User: The target is a bacterial Sel1 repeat family protein, possibly just one domain: MTEDDFLKTMDGDAPPSEWSLPLQALWWDGKGDWEKAHSCAQDASDSDGSWVHAYLHRVEGDLGNAGYWYRRAGKPAHSGALQQEWREIVGHLLAQS

The starting binder is a nanobody: QVQLVESGGGLVQAGGSLRLSCTASGYISSITLVAWYRQAPGKERELVAAIGRRGKTSYADSVKGRFTISRDNTKNTVSLQMDSLKPEDTAVYYCNADRWIYGTGPGDSFWGQGTQVTVSS

A model of the two together, with the target as the first chain:
């Protein structure tokens, strides 16, 4: 599935339930529903979930908490545009499927 | 088109205060993260303070307790109150904002033109 295909799914009301939790989180973030995005990332137990969780704390402006989750993901803290990081994570997750 | 207009810079003596403003104009559906950066001559641009759309704030260690970021969504304005200014705070200050486009993921990122802050000893 391409990034364009992923973006087209946002015409719907919910992400496919068979997607990984980190990917579902970025789908909800793309719809503007931070609470549901955060819930999905919080329920994910892997490093991809931690990366999305860090990103979501950047979205809300809590850079200290974002730092904690970057460390859990094994990544340096991201300081670039939110769009750049969102596309990086989406590209990473889509390459795994 | 989205434009960010910064204001409030100038010359101030050490220990003084300045208030920077960053006002977004044009087509604004939703602004998410707004951050102030600064860059002194010969140095890399550094994050100073950030505020998210939910109102959470973060600060560089060098400015904690002296700078306060706030946002007024009714005026599409983010402000940086800078108190107890030091010569080390001298820099060009830039506003950066990420625009959100619902249903398409995060939108573009925008920068202001910069405003000079000079703190004399």
């Amino acid at each position: 599935m391409t990034e364009d295909d992923f973006l087209k799914t946002m015409d719907g009301d919910a992400p496919p339930s068979e997607w990984s939790l980190p990917l579902q989180a970025l789908w909800w973030d793309g719809k503007g529903d931070w609470e549901k995005a955060h819930s999905c990332a919080q329920d994910a137990s892997d490093s991809d979930g931690s990366w999305v969780h860090a990103y979501l704390h950047r979205v809300e402006g809590d850079l200290g908490n974002a730092g904690y989750w970057y460390r859990r993901a094994g990544k340096p803290a991201h300081s670039g545009a939110l769009q750049q990081e969102w596309r990086e994570i989406v590209g990473h997750l889509l390459a795994q499927s | 088109q989205v434009q960010l207009v910064e204001s409030g810079g100038g010359l101030v003596q050490a220990g003084g205060s300045l208030r920077l403003s960053c006002t977004a104009s044009g087509y604004i559906s939703s602004i998410t993260l707004v951050a102030w950066y600064r860059q002194a001559p010969g140095k890399e641009r550094e994050l100073v303070a950030a505020i998210g759309r939910r109102g959470k704030t973060s600060y560089a260690d060098s400015v904690k307790g002296r700078f306060t970021i706030s946002r007024d969504n009714t005026k599409n304005t983010v402000s940086l109150q800078m108190d107890s200014l030091k010569p080390e705070d001298t820099a060009v200050y830039y506003c950066n904002a990420d625009r959100w486009i619902y249903g398409t993921g995060p939108g573009d990122s925008f920068w202001g033109q910069g405003t000079q802050v000079t703190v004399s000893s």

Where do they meet?

Model: On a largely helical surface with adjoining loops. The binder's CDR1 touches target Leu82, CDR2 covers Glu35 and Glu60 to Leu63, and CDR3 reaches Asp29 to Gly32 and Leu82 to Trp86. Numbering is sequential along each chain, with no antibody scheme. All structures and outcomes here are computed, and none is measured.

User: What does G107Y do in the first round?

Model: Computed binding goes down. The backbone of Gly107 in CDR3 hydrogen-bonds to target Gln83, and with tyrosine no reliable complex emerges. The loop may need glycine's flexibility or small size.

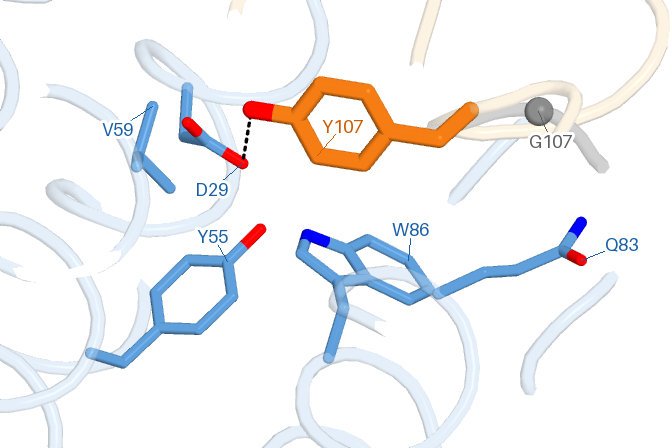
G107Y near target Gln83 and Trp86, with the old side chain gray, the new one orange and target residues blue. Each close-up shows one of several predicted models, with close polar atoms joined by dashes; the text goes by what most predictions agree on, which may be fewer bonds.

User: And K56E?

Model: Predicted affinity falls. Lys56 in CDR2 lies against target Glu60 and forms a salt bridge with Asp62. Glutamate leaves the binding mode uncertain, probably because these acids repel it.

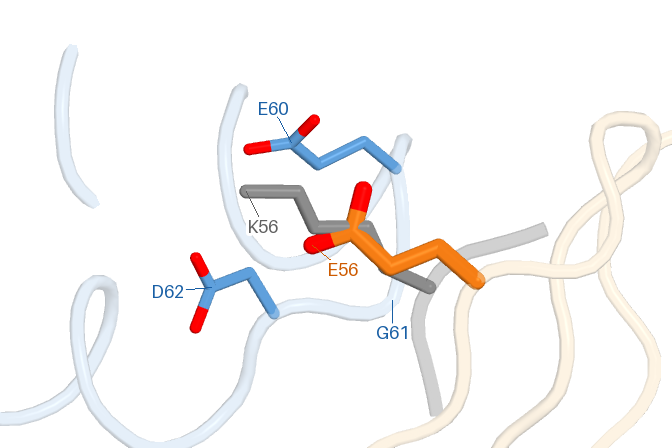
K56E beside target Glu60, Gly61 and Asp62.

User: What about S58Y + P106L?

Model: The predicted effect is positive, making this the current lead. In CDR2, Tyr58 trades serine's hydrogen bonds to the target's Gly61 and Leu63 backbone for packing against Leu63 and Gly64. In CDR3, Leu106 only grazes target Gln83, whereas proline bonded to it and rested on Trp86. Binder Trp100 and Gly105 gain hydrogen bonds to Gly30 and Gln83, respectively. This round cannot separate the two mutations.

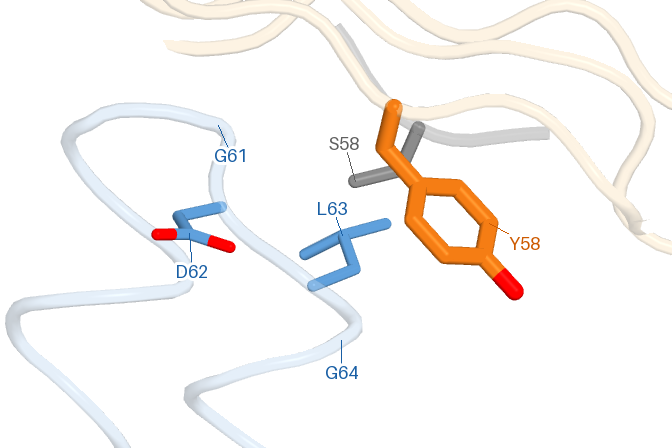
S58Y beside target Gly61 to Gly64.

User: How does D98T + S109K fare?

Model: Computed binding drops sharply, with no dependable placement. In CDR3, Asp98 contacts target Leu82 and bonds to its backbone, while Ser109 touches Ala81. Either mutation could be responsible.

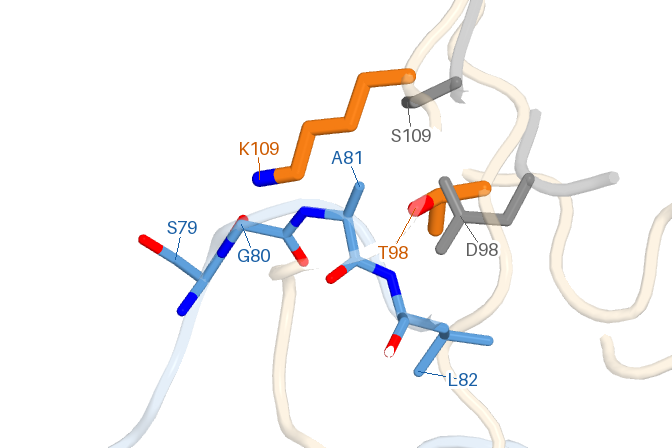
D98T + S109K overlaid on the earlier pose, near target Ser79 to Leu82.

User: Y102W + G105Q?

Model: The pair is predicted to be very damaging. The lead's Tyr102 rests on target Lys31 and Gly32, and its Gly105 backbone bonds to Gln83. Larger side chains might crowd CDR3, but the variant's structure is too uncertain to tell.

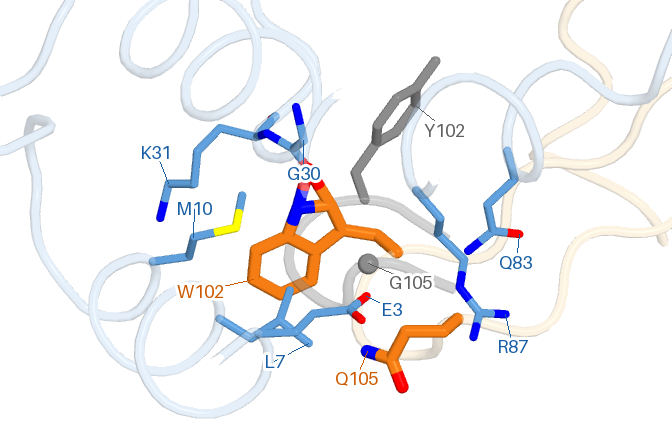
Y102W + G105Q near target Gly30, Lys31 and Gln83.

User: What happens with the reversion L106P?

Model: Predicted affinity falls steeply, and no clear docking remains. Leu106 hardly meets target Gln83, so its contacts do not explain this. Alongside Tyr58, at least, proline may constrain the loop unfavorably.

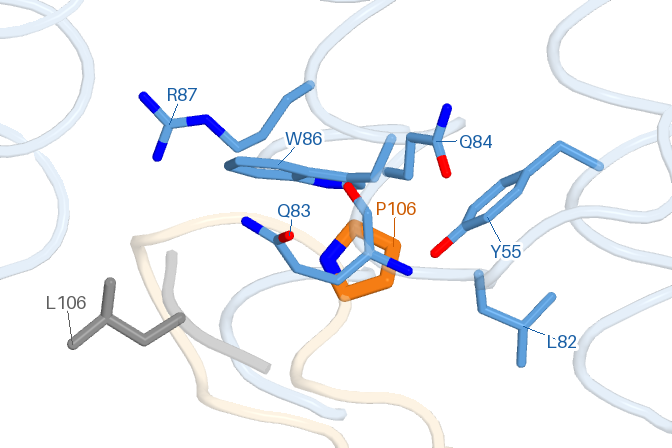
L106P overlaid on the earlier pose, near target Gln83 and Trp86.

User: And Y58R + G105D?

Model: The predicted effect is strongly negative, without a trustworthy complex. Charges replace binder Tyr58, which lies on target Leu63 and Gly64, and Gly105, which bonds to Gln83. Neither can be blamed individually.

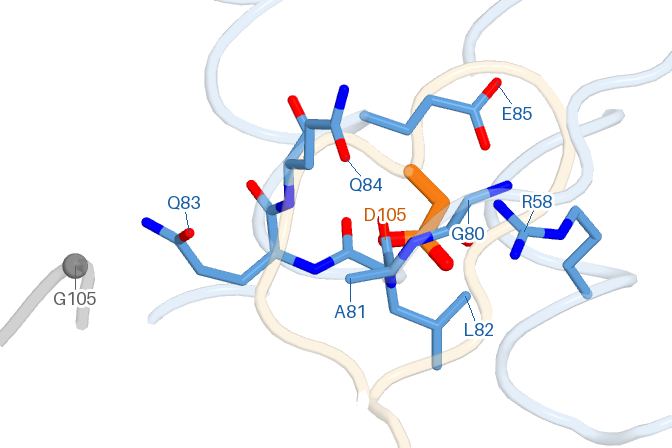
G105D overlaid on the earlier pose, near target Gly80 to Glu85.

User: What does Y58S + R99E give?

Model: Computed binding goes up greatly, and this becomes the current lead, retaining Leu106. Ser58 recovers its hydrogen bonds to the target's Gly61 and Leu63 backbone, though binder Arg53 loses one to Gly32. CDR3 position 99 makes no lasting contact as arginine or glutamate. The restored bonds or an indirect charge effect could contribute, but neither mutation is isolated.

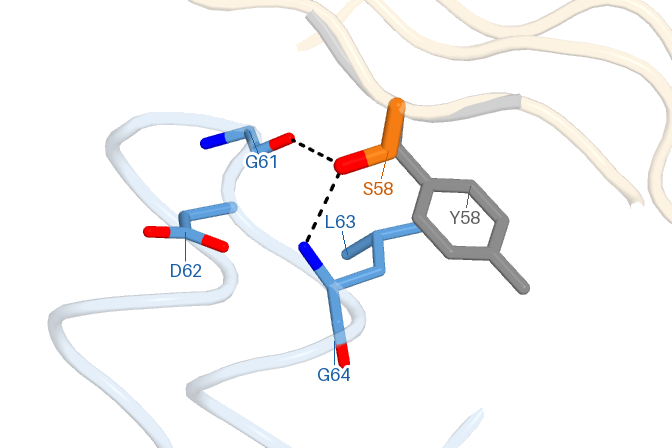
Y58S beside target Gly61 to Gly64.

User: How about D98R?

Model: Predicted affinity falls a long way. Binder Asp98 sits against target Leu82, and arginine yields no reliable arrangement. A long, positive side chain may not fit where a short acid does.

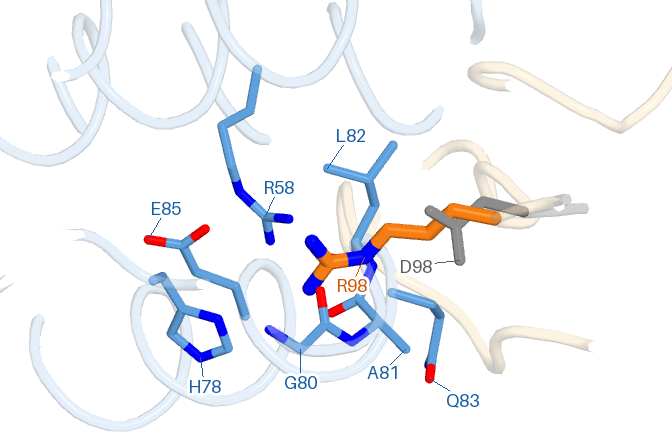
D98R overlaid on the earlier pose, near target Arg58, Ala81 and Leu82.

User: L33N + W100I?

Model: Together they are predicted to be highly damaging. In CDR1, Asn33 gives up leucine's packing on target Leu82 and bonds to the Arg58 and Val59 backbone. Ile100 touches Leu82 and Gln83, where tryptophan covered Gln83 and Trp86. The new bonds apparently cannot replace the lost hydrophobic contact.

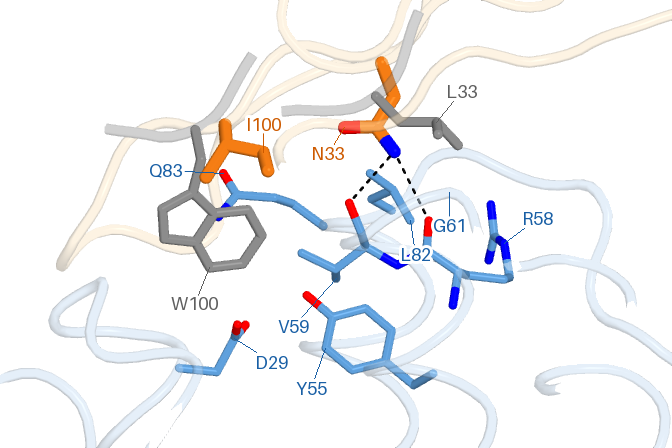
L33N + W100I near target Arg58, Val59, Leu82 and Gln83.

User: And L106V?

Model: It is predicted to be tolerated, with essentially no change, so the lead keeps Leu106. Both side chains merely brush target Gln83, which may explain why size matters little.

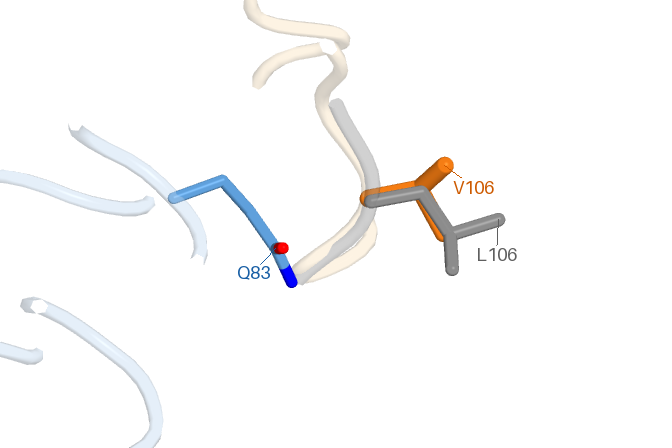
L106V beside target Gln83.

User: What does T32R do?

Model: Predicted affinity rises, and this is now the current lead. Thr32 in CDR1 scarcely reaches target Val59 and Leu82. Arginine lays its long chain against both and forms a salt bridge with Asp29. That seems to outweigh losing the contacts of binder Leu47 and Ala50 with Leu63, and Gly105's bond to Gln83.

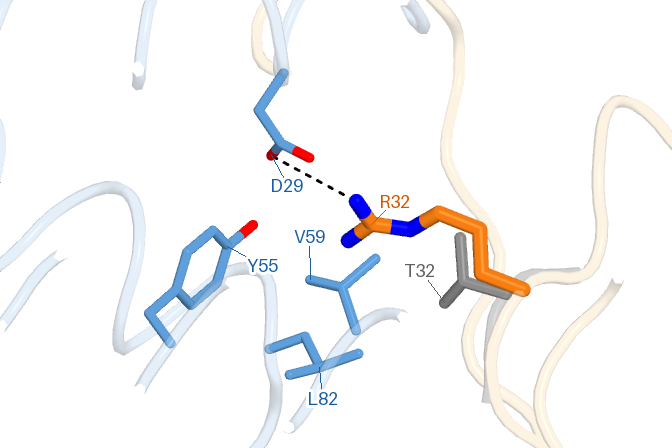
T32R among target Asp29, Tyr55, Val59 and Leu82.

User: What about W100Y + G105P?

Model: Computed binding goes down heavily. Tyr100 bonds to the target backbone from Gly30 to Gly32 but abandons tryptophan's packing on Gln83 and Trp86. Pro105 presses against Leu7, Met10, Gly30 and Trp86, where glycine made only slight contacts. Binder Leu47, Ala50 and Lys56 also gain interactions, but Tyr102 loses its packing and Gly103 its backbone bond to Gly30. Disturbing CDR3 plausibly costs more than the additions return.

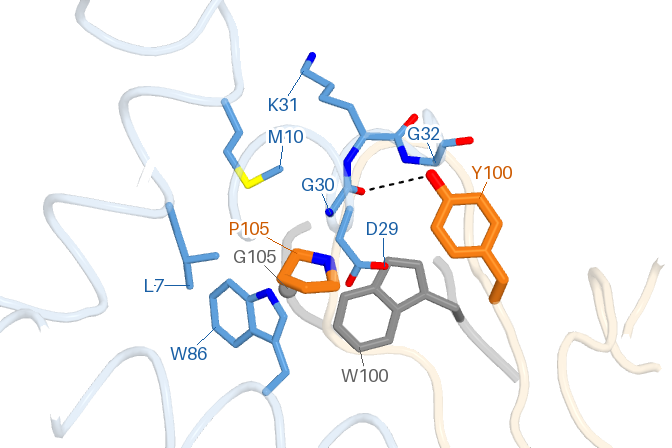
W100Y + G105P near target Leu7, Met10, Gly30 to Gly32 and Trp86.

User: And L33N alone?

Model: The predicted effect is severely negative, and the placement becomes unreliable. This isolates the loss of binder Leu33, suggesting that target Leu82 needs a hydrophobic partner.

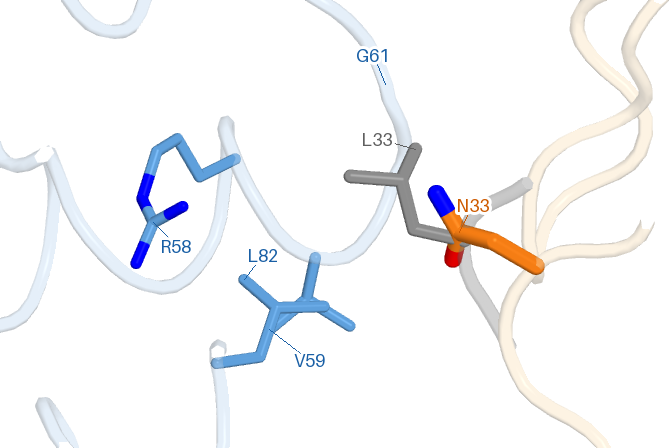
L33N near target Arg58, Val59 and Leu82.

User: T104I?

Model: Predicted affinity falls markedly. Threonine and isoleucine at this CDR3 position both just skim target Leu7, so direct contacts explain little. Binder Trp100 loses its bond to Gly30, hinting at a shift in the loop.

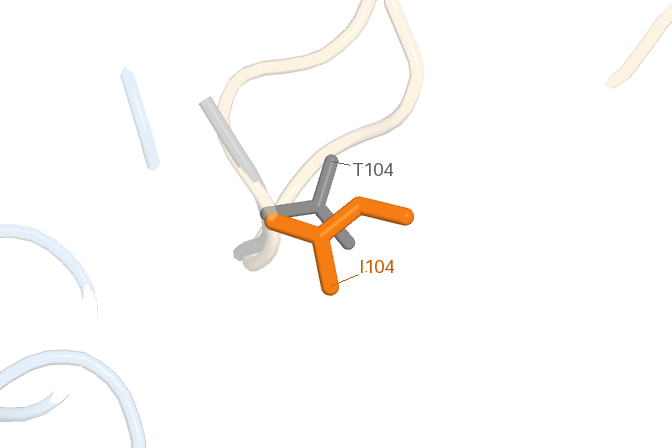
T104I, with no target residue close enough to draw.

User: How does L33K + S58A do?

Model: It is predicted to be very damaging, with no convincing complex. Lysine replaces the binder's hydrophobic partner for target Leu82, and alanine lacks the hydroxyl available for bonding to the Gly61 and Leu63 backbone. Either could be costly.

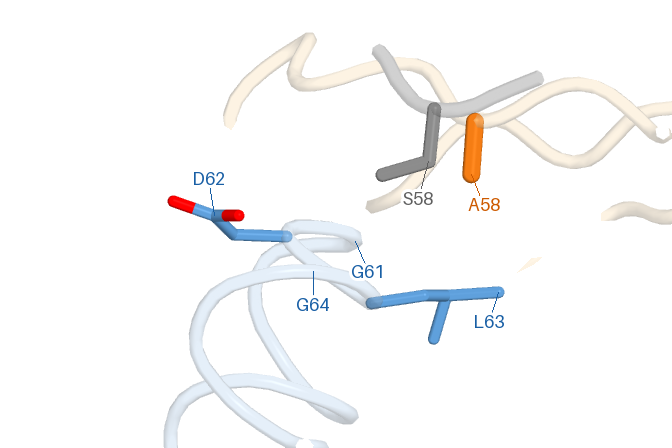
S58A beside target Gly61 to Gly64.

User: And G52L?

Model: Computed binding goes far down, and the docking is unresolved. Gly52 in CDR2 lightly touches target Val59, Glu60 and Gly61, probably leaving too little room for leucine.

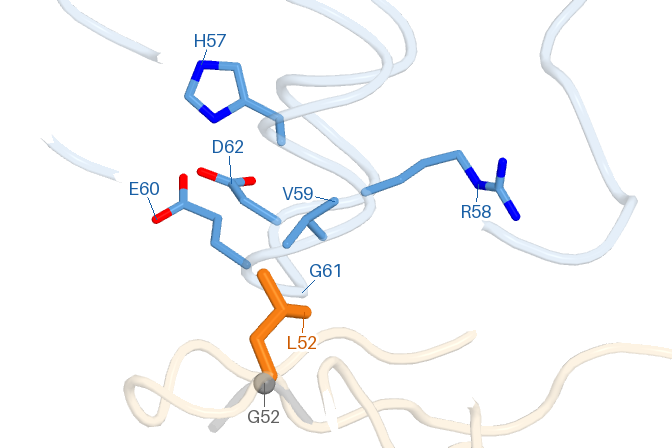
G52L overlaid on the earlier pose, near target Val59 to Gly61.

User: What about W100L + S109E?

Model: Predicted affinity falls substantially. Leu100 only grazes target Asp29, Gly30 and Gly32, losing tryptophan's bond to Gly30 and its packing on Gln83 and Trp86. Glu109 meets Ala81 more closely than serine, and binder Asp98 and Gly105 gain hydrogen bonds, but Tyr102 leaves Lys31 and Gly103 loses its bond to Gly30. Removing tryptophan is a likely cause, though not an isolated one.

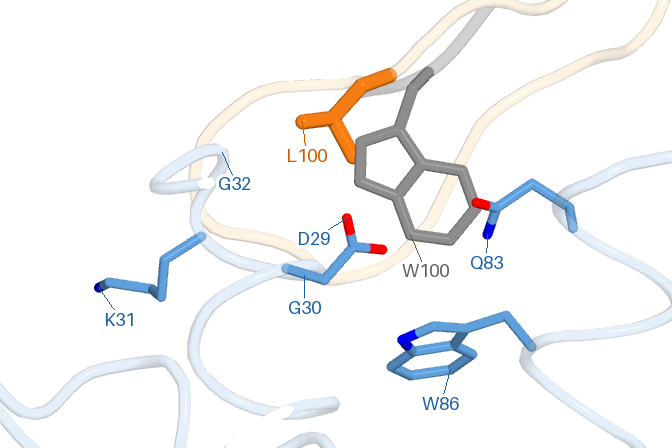
W100L near target Asp29 to Gly32, Gln83 and Trp86.

User: Which design is best overall?

Model: The one carrying T32R + R99E + P106L, with Ser58 restored. Its predicted binding is far stronger than the starting binder's, and its interface is modelled with confidence.

Its sequence is: QVQLVESGGGLVQAGGSLRLSCTASGYISSIRLVAWYRQAPGKERELVAAIGRRGKTSYADSVKGRFTISRDNTKNTVSLQMDSLKPEDTAVYYCNADEWIYGTGLGDSFWGQGTQVTVSS

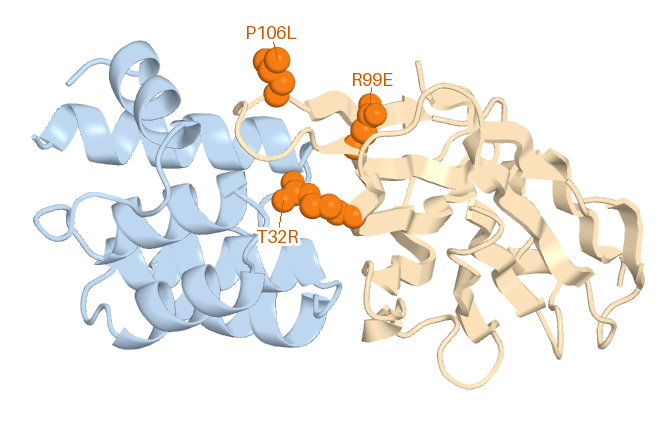
The final complex, with the target pale blue, the binder pale orange and side chains differing from the start as orange spheres.

User: So what does this target want from a binder?

Model: The predictions favor positive side chains facing its acids: binder Arg32 at Asp29, Arg54 at Glu35 and Lys56 at Asp62. They favor hydrophobic Leu33 and short Asp98 against target Leu82, and small, polar Ser58 along the Gly61 and Leu63 backbone.

In CDR3, Trp100 spans target Gly30, Gln83 and Trp86, while Tyr102 covers Lys31 and Gly32, though both are only ever changed in paired mutations. The backbones of Gly103 and Gly107 bond to Gly30 and Gln83, respectively. Position 106 accepts leucine or valine.

The predictions argue against an acid at binder position 56, polar residues at 33, arginine at 98, isoleucine at 104 and bulk in place of Gly52 or Gly107. Every variant replacing Gly105 also fares poorly, though always with a second mutation. Extra contacts appear to be a poor trade when they displace CDR3 from the target's Gly30 to Gly32 stretch.